Interface mutations in a minibinder designed against a Bacillaceae helix-turn-helix protein

The target was a helix-turn-helix protein from Bacillaceae, possibly a single domain of it.

Target sequence: MKIEFGRCLLREVLRRAGMKQIDLAERSSKTETQISDYINGRKYMSYRTAIEFSIIIGCHAEEFYDWEYQGFKKEE

Starting minibinder sequence: GPEDEVEITVIIRDKNGNIIERITKRVPESSVAFAESEEPIMPILLMSDKGVLVVLVFPNGTALVIRKIGDEVNVRVVSAEEYREEIEKFEASQ

The two are predicted to dock like this:
Amino acid sequence: MKIEFGRCLLREVLRRAGMKQIDLAERSSKTETQISDYINGRKYMSYRTAIEFSIIIGCHAEEFYDWEYQGFKKEE
Amino acid sequence: GPEDEVEITVIIRDKNGNIIERITKRVPESSVAFAESEEPIMPILLMSDKGVLVVLVFPNGTALVIRKIGDEVNVRVVSAEEYREEIEKFEASQ
């Protein structure tokens, strides 16, 4: 079983939702600087933060990080 | 024997594509048979200075919980209700 996690996709999620970083900051418990830290990978979202953001934006928390599931290897 | 085990690999990459975490653990194949032909419906990554928690929630609510603290890697199979407890424990310890 292999799974890969990549970069934070919060910027892309906001863009798709038509929401700016400042709009998220105004509606959440986080500042625009903290949101920038998530977007740039300087900090990682807690589970509570991811849920809060998902509710505000109208998406699912698993959309905030790039990931690829490759299942279980059968060889070897 | 070795054929009764499977390897679990988690790779975490930064925004530039560099691997910043590689978590590997061999587990009994029977312990993860529920996931052999399924995809997780809700992959959860939690990461801090102290460790990593990955939760893979599958159909039927079964979850695979992969935790790395320092060099110690632990893999658990839990129910849907139990994985939230694992998340809370991890975040409380960080």

All structures and effects on binding described here came from computation, and none was measured.

(1) Mutating arginine 13 to phenylalanine and phenylalanine 58 to leucine gave a design expected to be a weaker binder than the starting sequence, which served as the baseline. Arg13, in the binder's first strand, had formed a salt bridge with target Glu4 and a backbone hydrogen bond with target Phe5. Phenylalanine kept the backbone bond and lay against Glu4, but could not pair with its charge. In the fourth strand, Leu58 lost the marginal contact of Phe58 with target Tyr69. The missing salt bridge was a plausible cause, although neither mutation was tested alone.

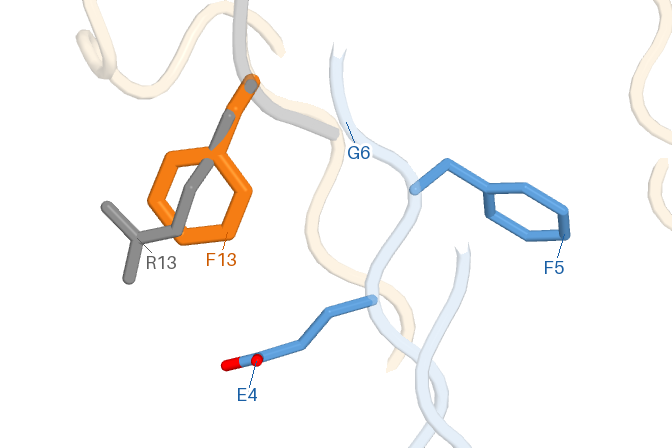
Arginine 13 to phenylalanine beside target Glu4, Phe5 and Gly6, with the old side chain in gray, the new one in orange and target residues in blue. Each close-up shows one of several predicted models, with close polar atoms joined by dashes; a bond that most other predictions lack is treated as absent in the text.

(2) Threonine 9 to isoleucine, combined with isoleucine 11 to valine, left predicted binding about the same, and the baseline was retained. Both positions lay in the first strand and kept their backbone hydrogen bonds, residue 9 with target Met1 and Ile3, and residue 11 with target Ile3 and Phe5. The shorter Val11 no longer reached target Lys2 but still touched Glu4. All these side chains are β-branched and suit a strand, which probably helped preserve the pairing.

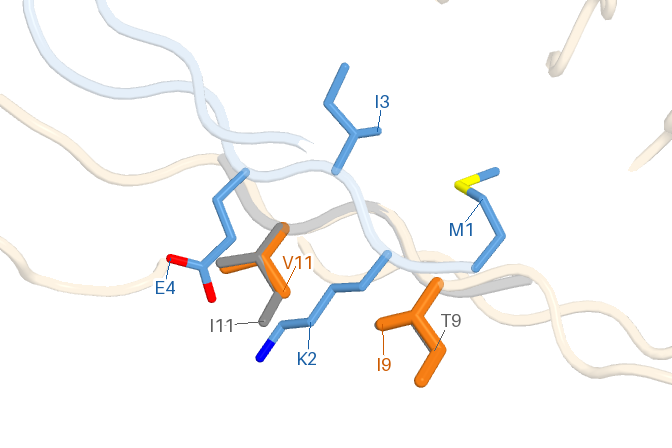
Isoleucine 11 to valine and threonine 9 to isoleucine, with target Met1, Lys2, Ile3 and Glu4.

(3) With valine 32 to isoleucine and isoleucine 44 to phenylalanine, the mutant was expected to bind about as well as the baseline. Residue 32, in the first helix, rested on target Phe72 before and after. In the third strand, Phe44 maintained the contact with target Tyr47 and also reached Ala61. The added hydrophobic surface brought no evident benefit, and neither mutation was kept.

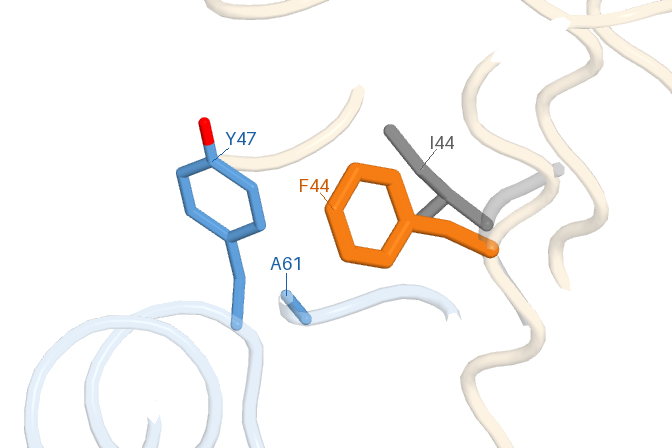
Isoleucine 44 to phenylalanine, with target Tyr47 and Ala61.

(4) The next mutant carried isoleucine 12 to valine and valine 32 to tryptophan, and its predicted affinity was essentially unchanged. Val12, in the first strand, sat against target Phe5, which Ile12 had only grazed, and Trp32 stayed on target Phe72. Elsewhere, binder Pro43 gained contact with target Glu62, and binder Leu56 with target Tyr69. Position 32 thus appeared to have room for a large ring without needing one. The baseline stood.

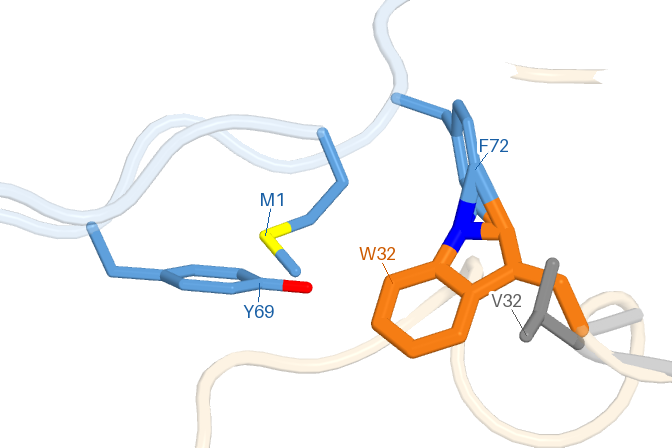
Valine 32 to tryptophan, with target Met1, Tyr69 and Phe72.

(5) Valine 10 to tyrosine and isoleucine 12 to serine together yielded a design expected to be a far weaker binder, and it was discarded. No reliable bound arrangement was found, so new contacts could not be assessed. In the baseline, Val10 projected from the first strand onto target Ile3 and Phe5, and Ile12 lay at the edge of Phe5. Tyrosine may have crowded this hydrophobic patch, or the small, polar serine may have undermined the packing around the strand.

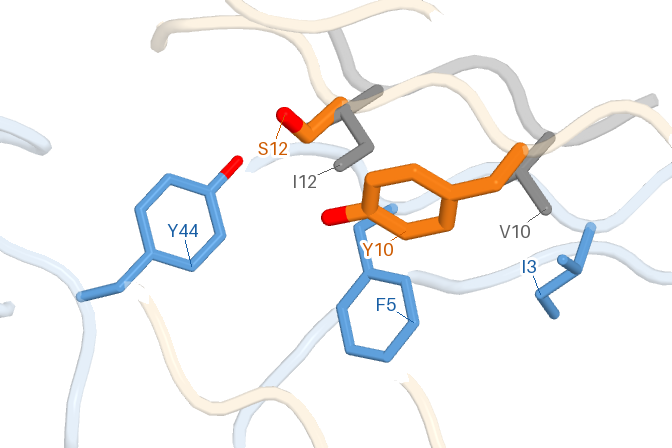
Valine 10 to tyrosine and isoleucine 12 to serine, with target Ile3, Phe5 and Tyr44.

(6) A much weaker binder was predicted when alanine 35 to leucine was paired with proline 43 to methionine. Again the complex could not be modelled with confidence, and the mutations were dropped. Ala35, in the first helix, had touched target Phe72, while Pro43, in the third strand, had nestled among target Ile3, Phe5 and Trp67. Both replacements were larger, and either might have been too bulky for its site.

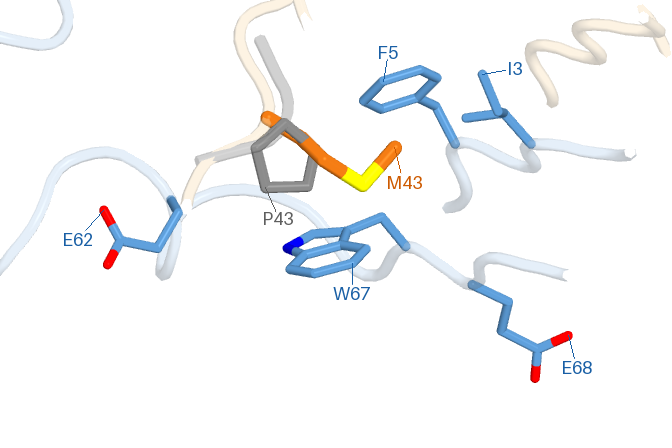
Proline 43 to methionine, with target Ile3, Phe5, Glu62, Trp67 and Glu68.

(7) Proline 40 to asparagine with proline 43 to leucine was also expected to bind far more weakly than the baseline, which remained in place. The position of this mutant on the target was uncertain. Pro40 had presented its nonpolar ring to target Tyr69 from a loop, a role less suited to asparagine. Mutants 6 and 7 both replaced Pro43, suggesting that its compact ring and restricted backbone mattered, although the accompanying mutations could have contributed.

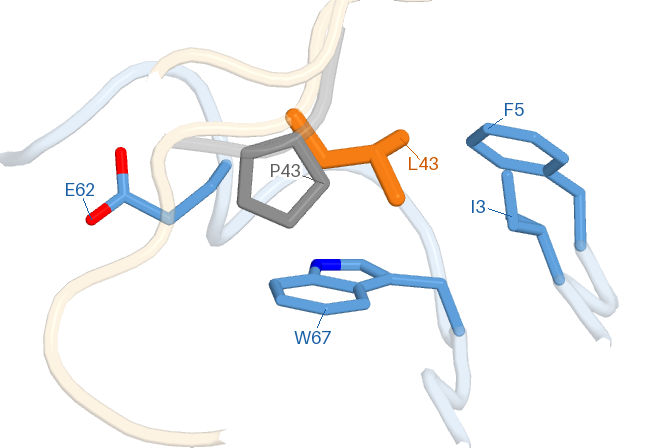
Proline 43 to leucine, with target Ile3, Phe5, Glu62 and Trp67.

(8) For isoleucine 11 to tyrosine plus isoleucine 44 to methionine, little change in binding was predicted. Tyr11 preserved the backbone hydrogen bonds and the contacts with target Lys2 and Glu4, and Met44 took over the packing against target Tyr47. Binder Thr9 lost its contact with Lys2, while binder Pro43 reached target Glu62. Both mutated sites seemed to accept uncharged side chains of varied shape. Neither mutation was carried forward.

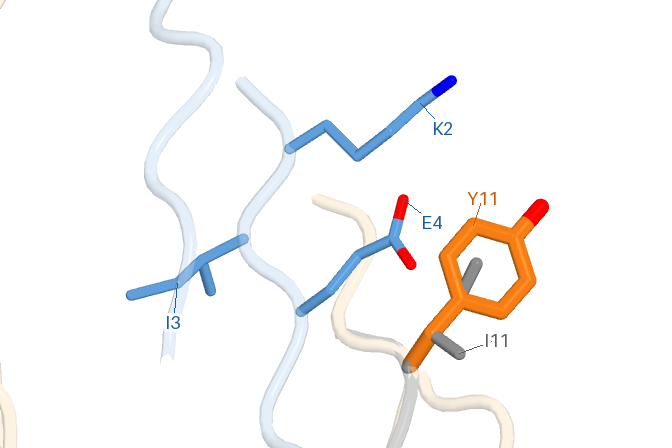
Isoleucine 11 to tyrosine, with target Lys2, Ile3 and Glu4.

(9) Introducing isoleucine 11 to arginine and glutamate 39 to glutamine produced what was expected to be a weaker binder, so the baseline was kept. Arg11 formed a salt bridge with target Glu4, and Gln39, in a loop, remained on target Tyr69. However, residues 9 and 11 both lost contact with target Lys2, and binder Pro43 with target Ile3, although binder Leu56 gained Tyr69. Because binder Arg13 already paired with Glu4 in the baseline, another positive charge may have added little while repelling Lys2.

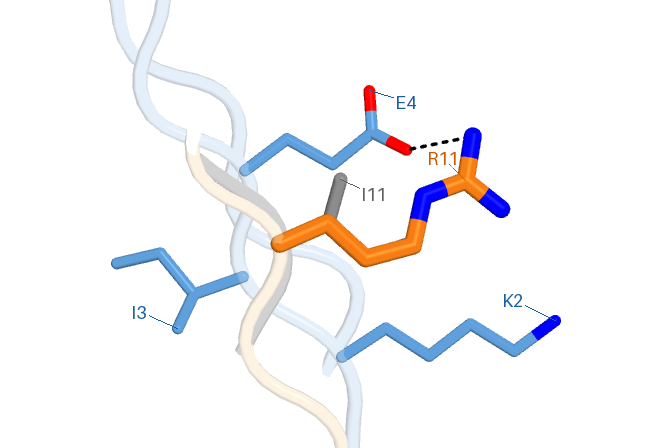
Isoleucine 11 to arginine, with target Lys2, Ile3 and Glu4.

(10) The mutant bearing threonine 9 to glutamate and aspartate 14 to tryptophan was expected to be a much weaker binder and was rejected. Glu9 retained the backbone hydrogen bonds but lost the contact with target Lys2, forming no salt bridge despite the opposite charge. In the loop after the first strand, Asp14 had just brushed target Arg7, whereas Trp14 lay against target Gly41. Binder Lys15 gained target Asn40, and binder Glu91 lost target Ser46. These modest shifts did not readily explain so large an effect.

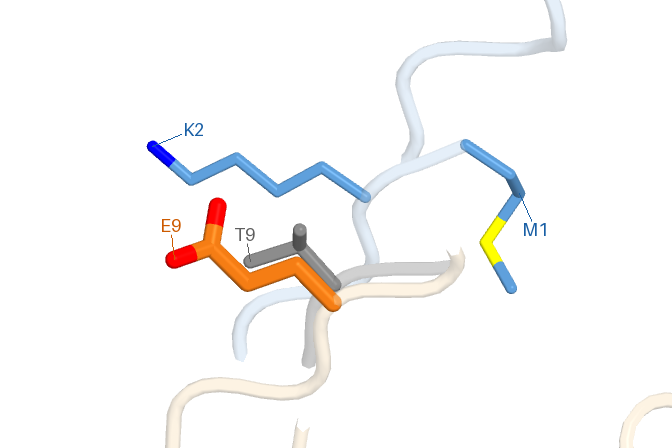
Threonine 9 to glutamate, with target Met1 and Lys2.

(11) Mutating valine 6 to isoleucine and glutamate 36 to alanine gave a design expected to be a stronger binder, and it became the baseline. Ile6, in the first strand, continued to pack against target Phe72. Loop residue Glu36 had scarcely reached Phe72, but Ala36 both packed against it and formed a backbone hydrogen bond with it. Binder Leu64 also gained contact with target Met1. Removing a long, charged side chain may have let this target loop settle closer, though the larger Ile6 could also have helped.

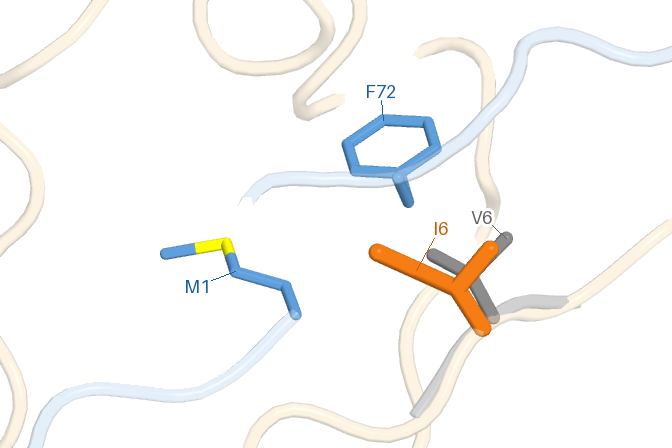
Valine 6 to isoleucine, with target Met1 and Phe72.

(12) Alanine 35 to phenylalanine, together with valine 54 to isoleucine, was expected to make a weaker binder than the new baseline and was not adopted. In that baseline, Ala35 made a backbone hydrogen bond to target Tyr69. Phe35 lost this bond and made only glancing contact with target Phe72. Residue 54, in the fourth strand, stayed against target Phe5. The large ring at position 35 plausibly obstructed the close approach that the bond required.

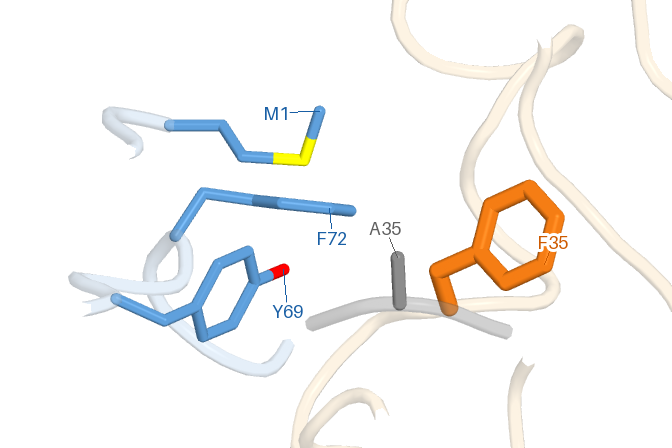
Alanine 35 to phenylalanine, with target Met1, Tyr69 and Phe72.

(13) Alanine 35 to threonine and isoleucine 87 to leucine likewise lowered the predicted affinity, leaving the baseline unchanged. Thr35 touched target Met1 but lacked the hydrogen bond to target Tyr69, while residue 87, in the second helix, remained on target Tyr47. Leucine, phenylalanine and threonine at position 35 had now all appeared in mutants predicted to be weaker. This pattern suggested a preference for a small side chain, although each came with a second mutation.

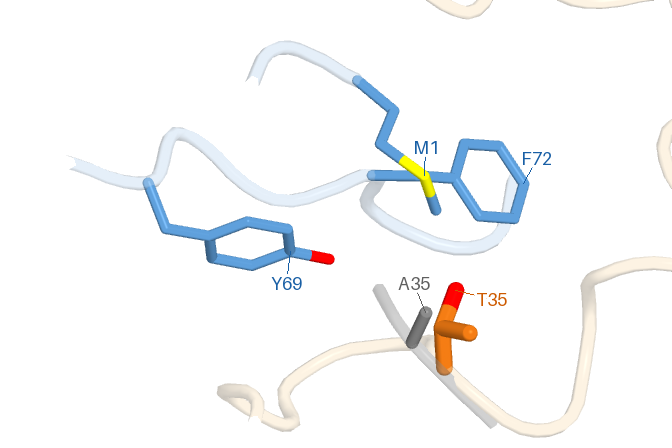
Alanine 35 to threonine, with target Met1, Tyr69 and Phe72.

(14) A mutant combining isoleucine 12 to valine with glutamate 39 to aspartate was expected to roughly match the baseline in binding, and did not replace it. Val12, like Ile12, only skimmed target Phe5 and Tyr44. The shorter Asp39 kept its charge and its contact with target Tyr69 but no longer reached Trp67, a contact that therefore appeared dispensable.

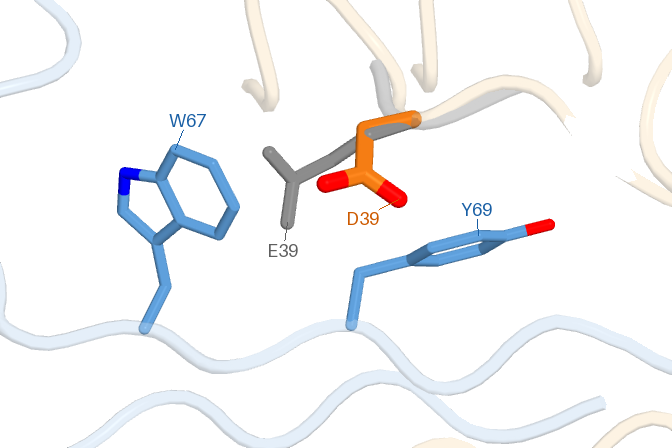
Glutamate 39 to aspartate, with target Trp67 and Tyr69.

(15) With threonine 9 to lysine and alanine 36 to valine, a weaker binder was expected, and both mutations were set aside. Lys9 kept the contacts of Thr9, although it placed a positive charge beside target Lys2. Val36 lost the backbone hydrogen bond to target Phe72 and hardly touched that residue, and binder Leu64 lost target Met1. This reversed the contact gains of mutant 11 with Ile6 still present, supporting the inference that they depended on the small size of Ala36.

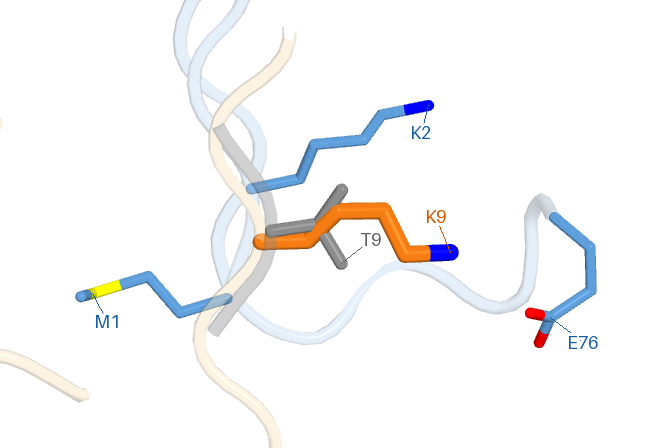
Threonine 9 to lysine, with target Met1, Lys2 and Glu76.

(16) Aspartate 4 to tyrosine with isoleucine 41 to valine was expected to give a stronger binder, and this mutant became the baseline. Asp4, in the binder's N-terminal loop, had made no stable contact with the target, whereas Tyr4 packed against target Glu75. Residue 41, in the third strand, remained at the fringe of target Glu62, and binder Ser37 gained a backbone hydrogen bond with target Phe72. Tyrosine may have helped by adding surface and removing a negative charge near target Glu75 and Glu76, but its effect was not isolated.

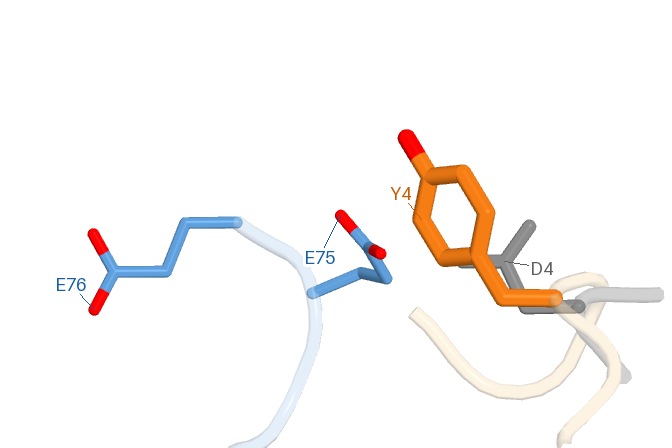
Aspartate 4 to tyrosine, with target Glu75 and Glu76.

Mutant 16 was the best design overall and was expected to be a stronger binder than the starting sequence. Its interface was predicted with confidence, and it carried aspartate 4 to tyrosine, valine 6 to isoleucine, glutamate 36 to alanine and isoleucine 41 to valine.

Final sequence: GPEYEIEITVIIRDKNGNIIERITKRVPESSVAFAASEEPVMPILLMSDKGVLVVLVFPNGTALVIRKIGDEVNVRVVSAEEYREEIEKFEASQ

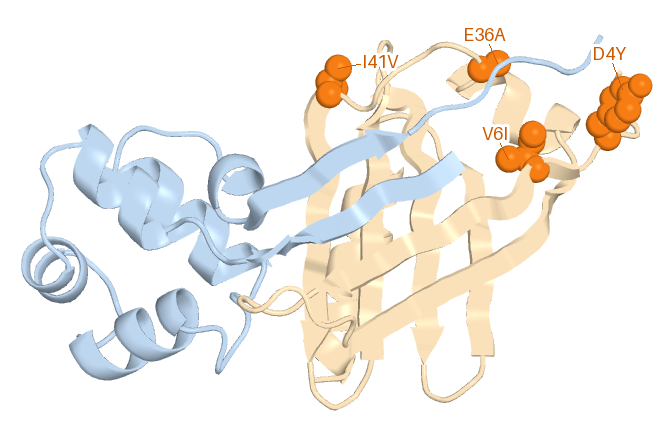
The final complex, with the target in pale blue, the binder in pale orange and the side chains that differ from the start as orange spheres.

Overall, the predictions favored a binder whose first strand paired with target Met1, Ile3 and Phe5 through backbone bonds from residues 7, 9, 11 and 13, with Arg13 countering target Glu4. Compact nonpolar side chains at binder Val10, Pro43, Leu45, Val54 and Leu56 covered the hydrophobic patch around target Ile3, Phe5 and Trp67. Binder Pro40 met target Tyr69, and binder Ile44, Leu46, Ile87 and Glu91 surrounded target Tyr47.

Both predicted gains involved the target's C-terminal loop. There the models favored hydrophobic residues at binder positions 6 and 32 against target Phe72, alanine at 35 and 36, and tyrosine at 4 beside target Glu75. Binder positions 11, 32 and 44 tolerated varied uncharged side chains without benefit. Because mutations were always paired, the changes to avoid remained inferences: replacing Pro43 or Arg13, enlarging residues 10, 35 or 36, making residue 12 polar, and adding charge at 9 or 11.